# Mutational analysis of a nanobody against an Mrr-like domain protein

The target was the restriction system protein Mrr-like N-terminal domain-containing protein.

Target sequence (possibly a single domain): MADKYDLRDWLVEALRANGKSARIVDVCKYIWDKYEDELRASGNLFYTWQYDVRWAATELRKTGIMKAANMSPQGVWELI

Starting nanobody, numbered sequentially along the chain: QWQLVESGGGLVQAGGSLRLSCTASGFTFSLFGGGWYRQTAGNEREWVAFILNEDFRNYADSVKGRFTISRDNAKNTVYLQMNSLKPEDTAVYYCAAVNVNPDVPGFRLRYYWGQGTPVTVSS

Folding the sequences together gives this model.
């Protein structure tokens, strides 16, 4: 069973798997392809996870793990 | 054994200043990002500030211009200078060490927490 805090780890994993830079849609596809069963077993997160992964990106930017939004192309997330 | 120890909290009048310190033992703090968080009773822990190095400091909007985060790697210590304190800054302040290098194999985001130091700002 997952919660929104697991999305921080899954987002980093997705970006690493995509060469540290990926379109947001490709991040979401990676997470769904790998974690669908866990998401379906996680209550409300099943319905909110795509919103919550954007929260996770904001959290990762606070710590400098991800580039600030203005340092990446529109619709693209990147690790530093 | 790893440990983070906060100090410098206390009671201060509104408009005053405090300096919080967080010293690591058992590990090299400079390999981690340093953060300050705060918590009031019945609420989730709130992010306040974060530092990687001299070129990366980040602050919550509510403290920008009033709080300054810094670190001294030789002393294995992260600091929070709190100026122009307000009653709404009253909280227990927690230090965190955060692993921030996602290129390490087996990376998992980990927060290592101190015990907290209470800060009370009276009106």
């Amino acid at each position: 069973m997952a919660d929104k805090y697991d999305l921080r780890d899954w987002l980093v994993e997705a970006l690493r798997a995509n060469g540290k830079s990926a379109r947001i849609v490709d991040v979401c596809k990676y997470i769904w392809d790998k974690y669908e069963d866990e998401l379906r077993a996680s209550g409300n997160l099943f319905y909110t996870w795509q919103y919550d992964v954007r929260w996770a990106a904001t959290e990762l930017r606070k710590t400098g793990i991800m580039k600030a939004a203005n340092m990446s192309p529109q619709g693209v997330w990147e690790l530093i | 054994q790893w440990q983070l120890v906060e100090s410098g909290g206390g009671l201060v009048q509104a408009g005053g200043s405090l300096r919080l310190s967080c010293t690591a033992s058992g590990f090299t703090f400079s390999l981690f990002g340093g953060g300050w968080y705060r918590q009031t009773a019945g609420n989730e822990r709130e992010w306040v500030a974060f530092i990687l190095n001299e070129d990366f400091r980040n602050y919550a909007d509510s403290v920008k211009g009033r709080f300054t985060i810094s670190r001294d790697n030789a002393k294995n210590t992260v600091y929070l200078q709190m100026n122009s304190l307000k009653p709404e800054d009253t909280a227990v302040y927690y230090c965190a060490a955060v692993n921030v290098n996602p290129d390490v194999p087996g990376f998992r985001l980990r927060y290592y927490w101190g015990q907290g130091t209470p800060v009370t700002v009276s009106s």

All structures and outcomes described here were computed, and none was measured in an experiment.

## 1. R108K and L109N

The CDR3 mutations R108K and L109N gave a large predicted loss relative to the starting design. R108 had rested against target D9, while L109 had contacted target R8 and hydrogen-bonded to D9 through its backbone. The variant could not be placed reliably, and the two effects could not be separated.

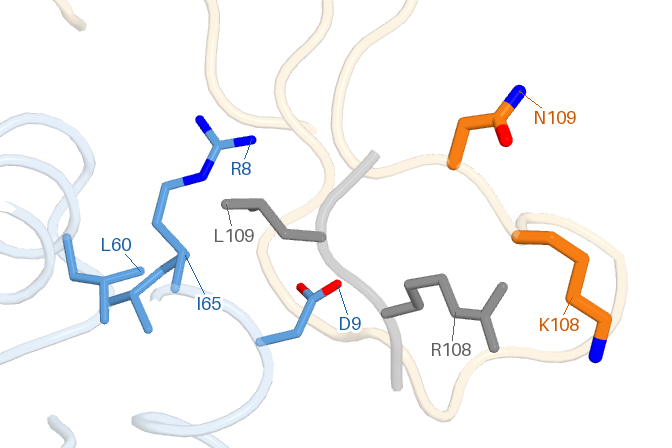
L109N and R108K overlaid on the earlier pose, with old side chains gray, new ones orange and target R8, D9, L60 and I65 blue. Throughout, dashed lines are the polar contacts of just the one model drawn; the text counts only contacts that most of the models share.

## 2. F50T and L109K

Predicted affinity was far lower with F50T and L109K. The first removed a CDR2 ring that had lain against target K62 and T63, and the second brought a positive charge beside target R8. Either might explain why no dependable complex emerged.

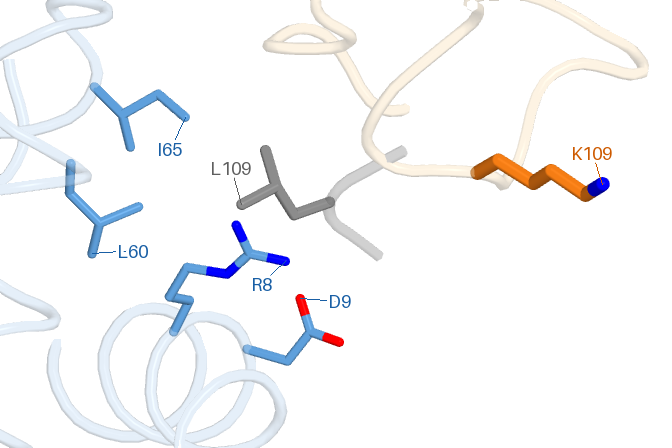
L109K overlaid on the earlier pose, near target R8, D9, L60 and I65.

## 3. V100I and Y111W

Together, V100I and Y111W were predicted to be strongly deleterious. In CDR3, V100 had packed against target I65, whereas Y111 had only grazed target R8 and T63. Both side chains grew, so crowding was possible, but the modelled arrangement was too uncertain to show it.

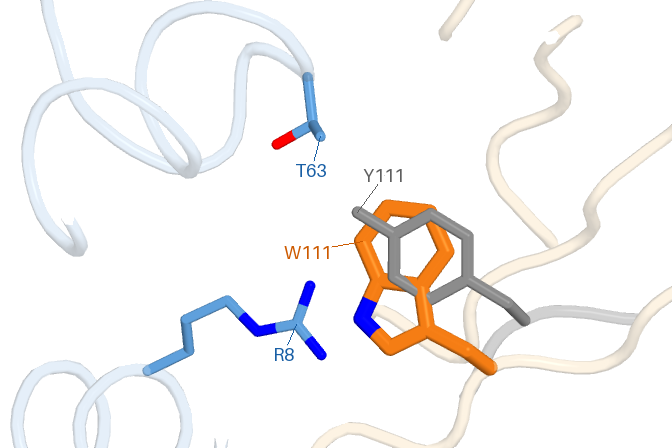
Y111W with target R8 and T63.

## 4. N58D

N58D alone caused a large predicted loss. This CDR2 asparagine had made only marginal contact with target R61 and K62. An aspartate might have been expected to suit those basic neighbours, yet no credible binding mode was found, and the contacts did not explain why.

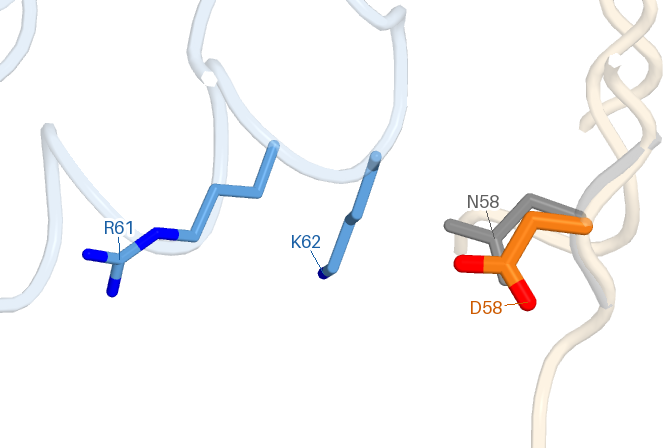
N58D superimposed on the earlier pose, beside target R61 and K62.

## 5. D103N and R108S

The combination of D103N and R108S was predicted to be neutral. In CDR3, D103 had formed a salt bridge with target K20, whereas N103 merely brushed target R16 and K20. S108 replaced the arginine's packing against target D9 with a hydrogen bond. Either both charges were dispensable or the changes offset each other. Neither mutation was kept.

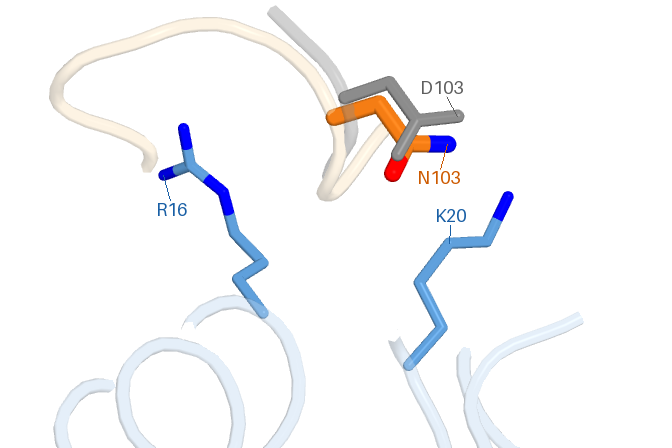
D103N with target R16 and K20.

## 6. F50Y and R108N

With F50Y and R108N, predicted affinity fell sharply. The ring against target K62 and T63 acquired a hydroxyl, and the arginine against target D9 became a shorter, neutral amide. Burying a hydroxyl without a partner can be costly, but with no trustworthy structure the cause remained open.

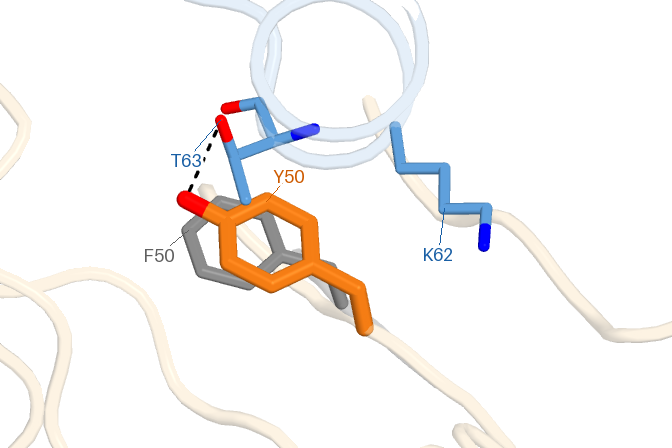
F50Y with target K62 and T63.

## 7. L109K

On its own, L109K was predicted to be strongly deleterious. Lysine could in principle have kept the backbone hydrogen bond to target D9, so the lack of a reliable complex pointed to the side chain. A positive charge probably fitted poorly near target R8 and the hydrophobic L60 and I65. This mutation could also have accounted for the loss in variant 2.

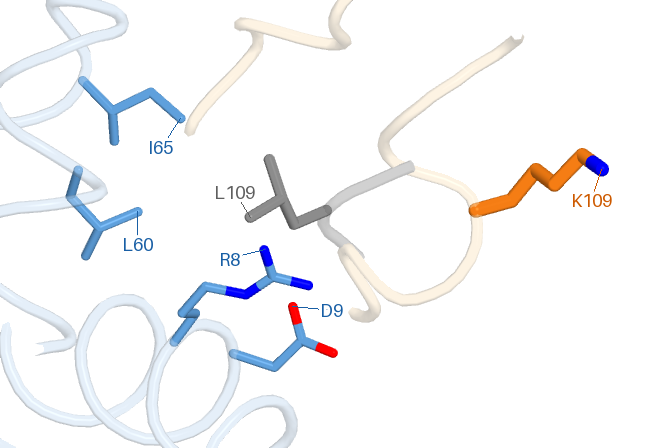
L109K laid onto the earlier pose, with target R8, D9, L60 and I65.

## 8. N58L and V104G

Pairing N58L with V104G produced a large predicted loss, leaving the binder's position uncertain. Leucine put a nonpolar group near the charged target residues R61 and K62. Glycine may have loosened CDR3 where the V104 backbone had hydrogen-bonded to target R16, although neither effect was isolated.

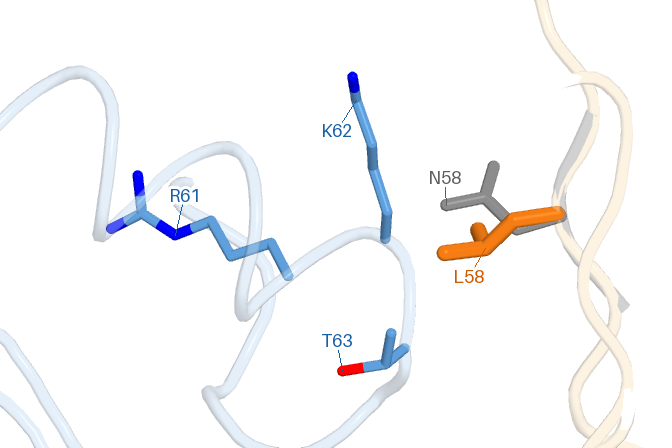
N58L overlaid on the earlier pose, near target R61, K62 and T63.

## 9. N58R and D103N

N58R and D103N left predicted affinity about the same, and the starting design remained the running best. R58 just reached target K62. N103 again gave up the salt bridge, making only glancing contacts with target R16, K20, L79 and I80. This second neutral pairing suggested that the bridge contributed little.

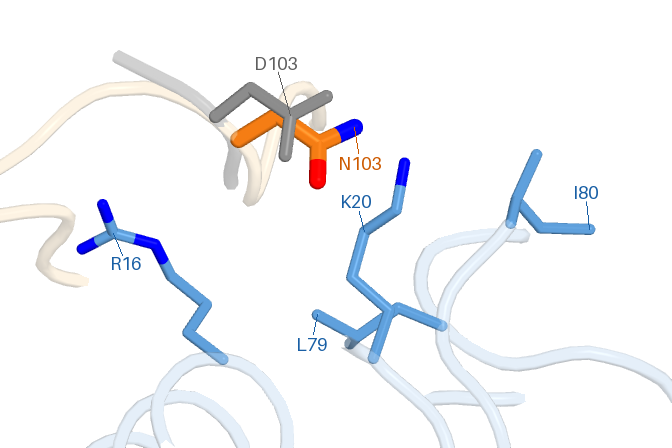
D103N with target R16, K20, L79 and I80.

## 10. F56M

The single CDR2 mutation F56M made predicted affinity much lower. F56 had covered target K62, T63 and G64, where a helix gives way to a loop. The variant had no well-defined placement, suggesting that flexible methionine, although hydrophobic, could not replace a flat, rigid ring there.

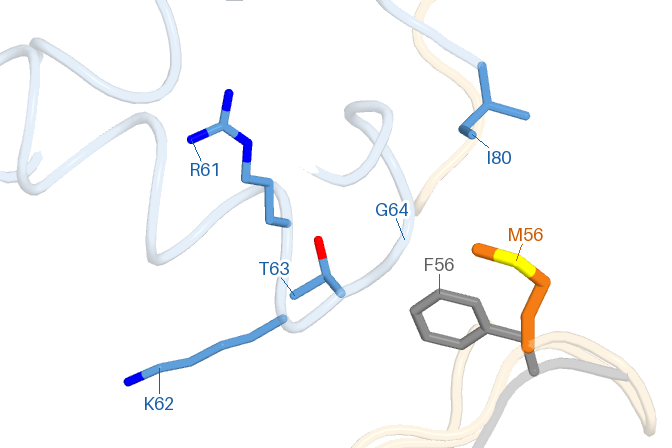
F56M with target R61, K62, T63, G64 and I80.

## 11. V100T

V100T was predicted to be beneficial and became the running best. Threonine, branched like valine and similar in size, preserved the packing against target I65 while adding a hydroxyl. Elsewhere, binder R108 gained a salt bridge with target D6. A small adjustment of CDR3 may have been responsible, since the local contact alone did not explain the gain.

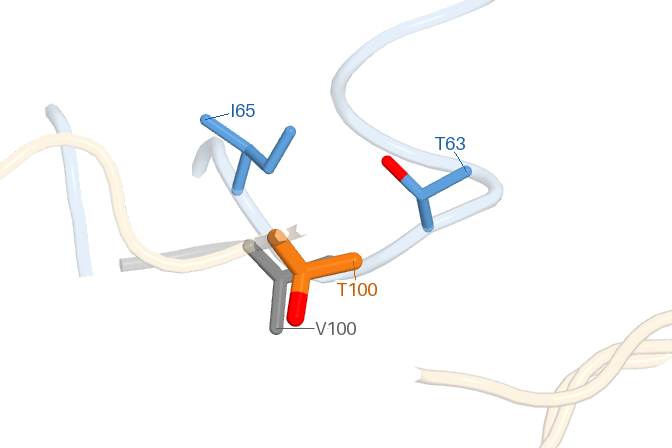
V100T with target T63 and I65.

## 12. N99G

Adding N99G to the V100T design led to a large predicted loss. N99 had scarcely touched target I65, yet without it no convincing complex was obtained. The asparagine may have supported the shape of CDR3, or glycine may have made the loop too flexible.

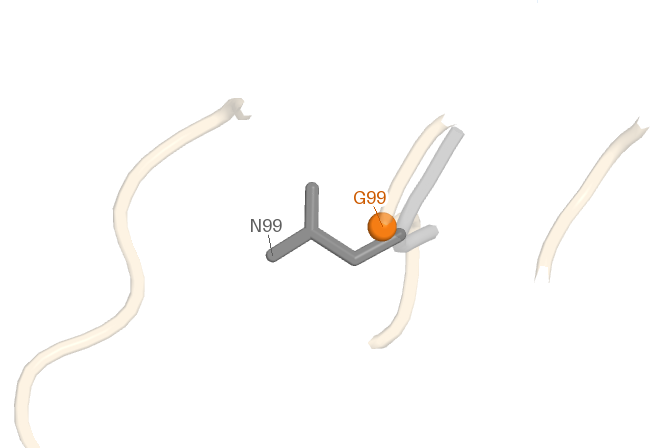
N99G, with no target residue close enough to be drawn.

## 13. D103N and F107W

D103N with F107W yielded a predicted gain, and both joined V100T in the running best. W107 retained the phenylalanine's contact with target V12 and extended to target I65, while binder P102 also gained packing against V12. N103 traded the salt bridge for light contact with target R16 and K20. Because D103N had appeared in two neutral variants, broader hydrophobic coverage by tryptophan was the likelier cause, though it was not tested alone.

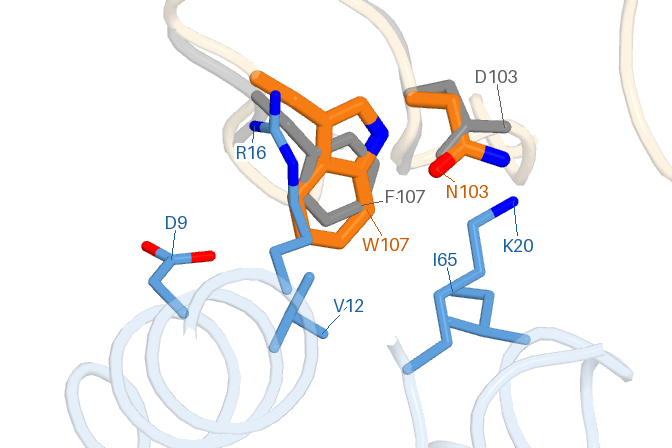
F107W and D103N with target D9, V12, R16, K20 and I65.

## 14. P105G and Y111I

The variant carrying P105G and Y111I had far lower predicted affinity than the running best. P105 had made no persistent target contact, and Y111 had only skimmed target R8 and T63. Lost loop rigidity or the missing aromatic ring might have mattered, but no reliable structure was available to distinguish them.

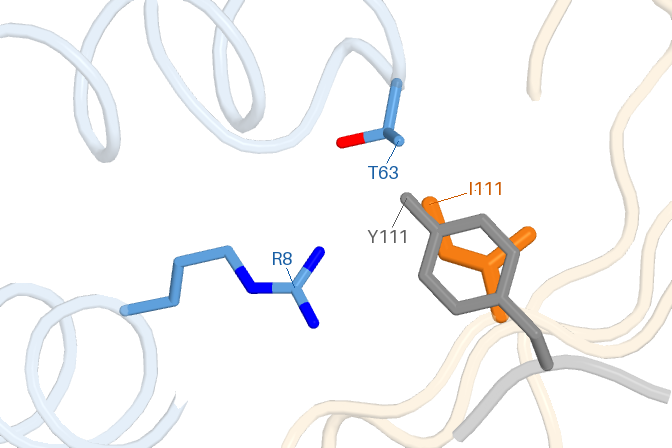
Y111I with target R8 and T63.

## 15. P102L and L109E

P102L and L109E were jointly predicted to be highly deleterious, with the binding mode unresolved. P102 had nestled against target V12, I65 and L79 and formed a backbone hydrogen bond to target R16. Leucine may have disturbed that geometry, while E109 brought a charge near hydrophobic target residues, whatever its attraction to target R8.

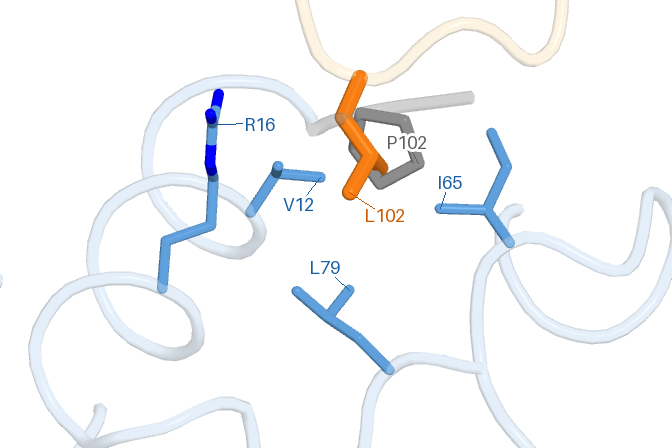
P102L with target V12, R16, I65 and L79.

## 16. L52T and L109F

Predicted affinity was higher with L52T and L109F, and both were kept. F109 preserved the contact with target R8 and the backbone hydrogen bond to target D9, and also reached target E59, L60, T63 and I65. Binder Y111 gained packing and a hydrogen bond with E59. In CDR2, L52 had leaned on target G64, whereas T52 only grazed T63 and G64. The contacts suggested that phenylalanine filled its site better, but neither mutation was isolated.

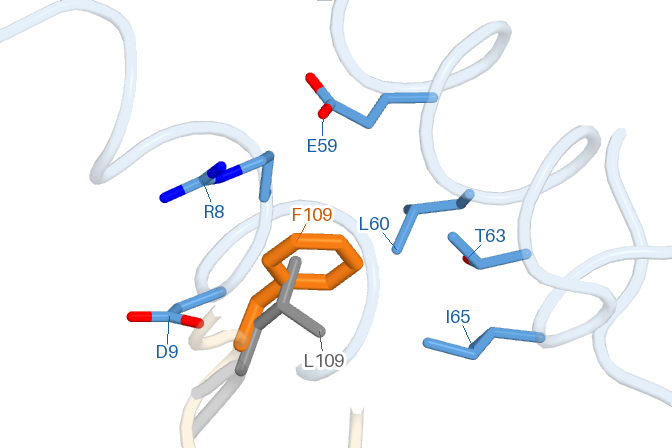
L109F with target R8, D9, E59, L60, T63 and I65.

## The final design and the target's preferences

The best design overall carried L52T, V100T, D103N, F107W and L109F. Its predicted affinity was far higher than that of the starting design, and its interface was modelled with moderate confidence.

Final sequence: QWQLVESGGGLVQAGGSLRLSCTASGFTFSLFGGGWYRQTAGNEREWVAFITNEDFRNYADSVKGRFTISRDNAKNTVYLQMNSLKPEDTAVYYCAAVNTNPNVPGWRFRYYWGQGTPVTVSS

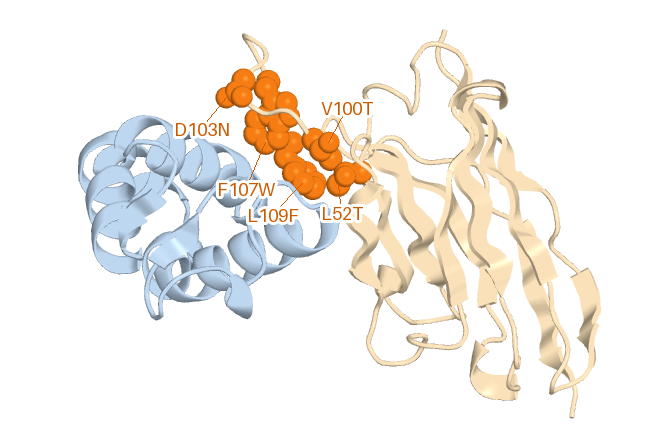
The final complex, with the target pale blue, the binder pale orange and side chains differing from the start as orange spheres.

The predictions favored a CDR3 that covered target V12, L60 and I65, with large aromatic residues at binder positions 107 and 109, proline at 102 and a small, branched threonine at 100. Polar contacts surrounded this patch in the final model: binder N103 and Y111 hydrogen-bonded to target R16 and E59, respectively, and binder R108 formed a salt bridge with target D9. Charge at 103 and 108 nevertheless appeared optional. Outside CDR3, the binder's aromatic W47, F50 and F56 lay against target K62, T63 and G64, respectively.

The clearest mutations to avoid were L109K, F56M, N58D and N99G, each a large predicted loss on its own. Replacements of F50, P102 or Y111, glycine at 104 or 105, and other polar residues at 109 were disfavored only in pairs, so the evidence against them was weaker. Overall, the predictions favored extending aromatic packing while preserving the residues likely to hold CDR3 in shape.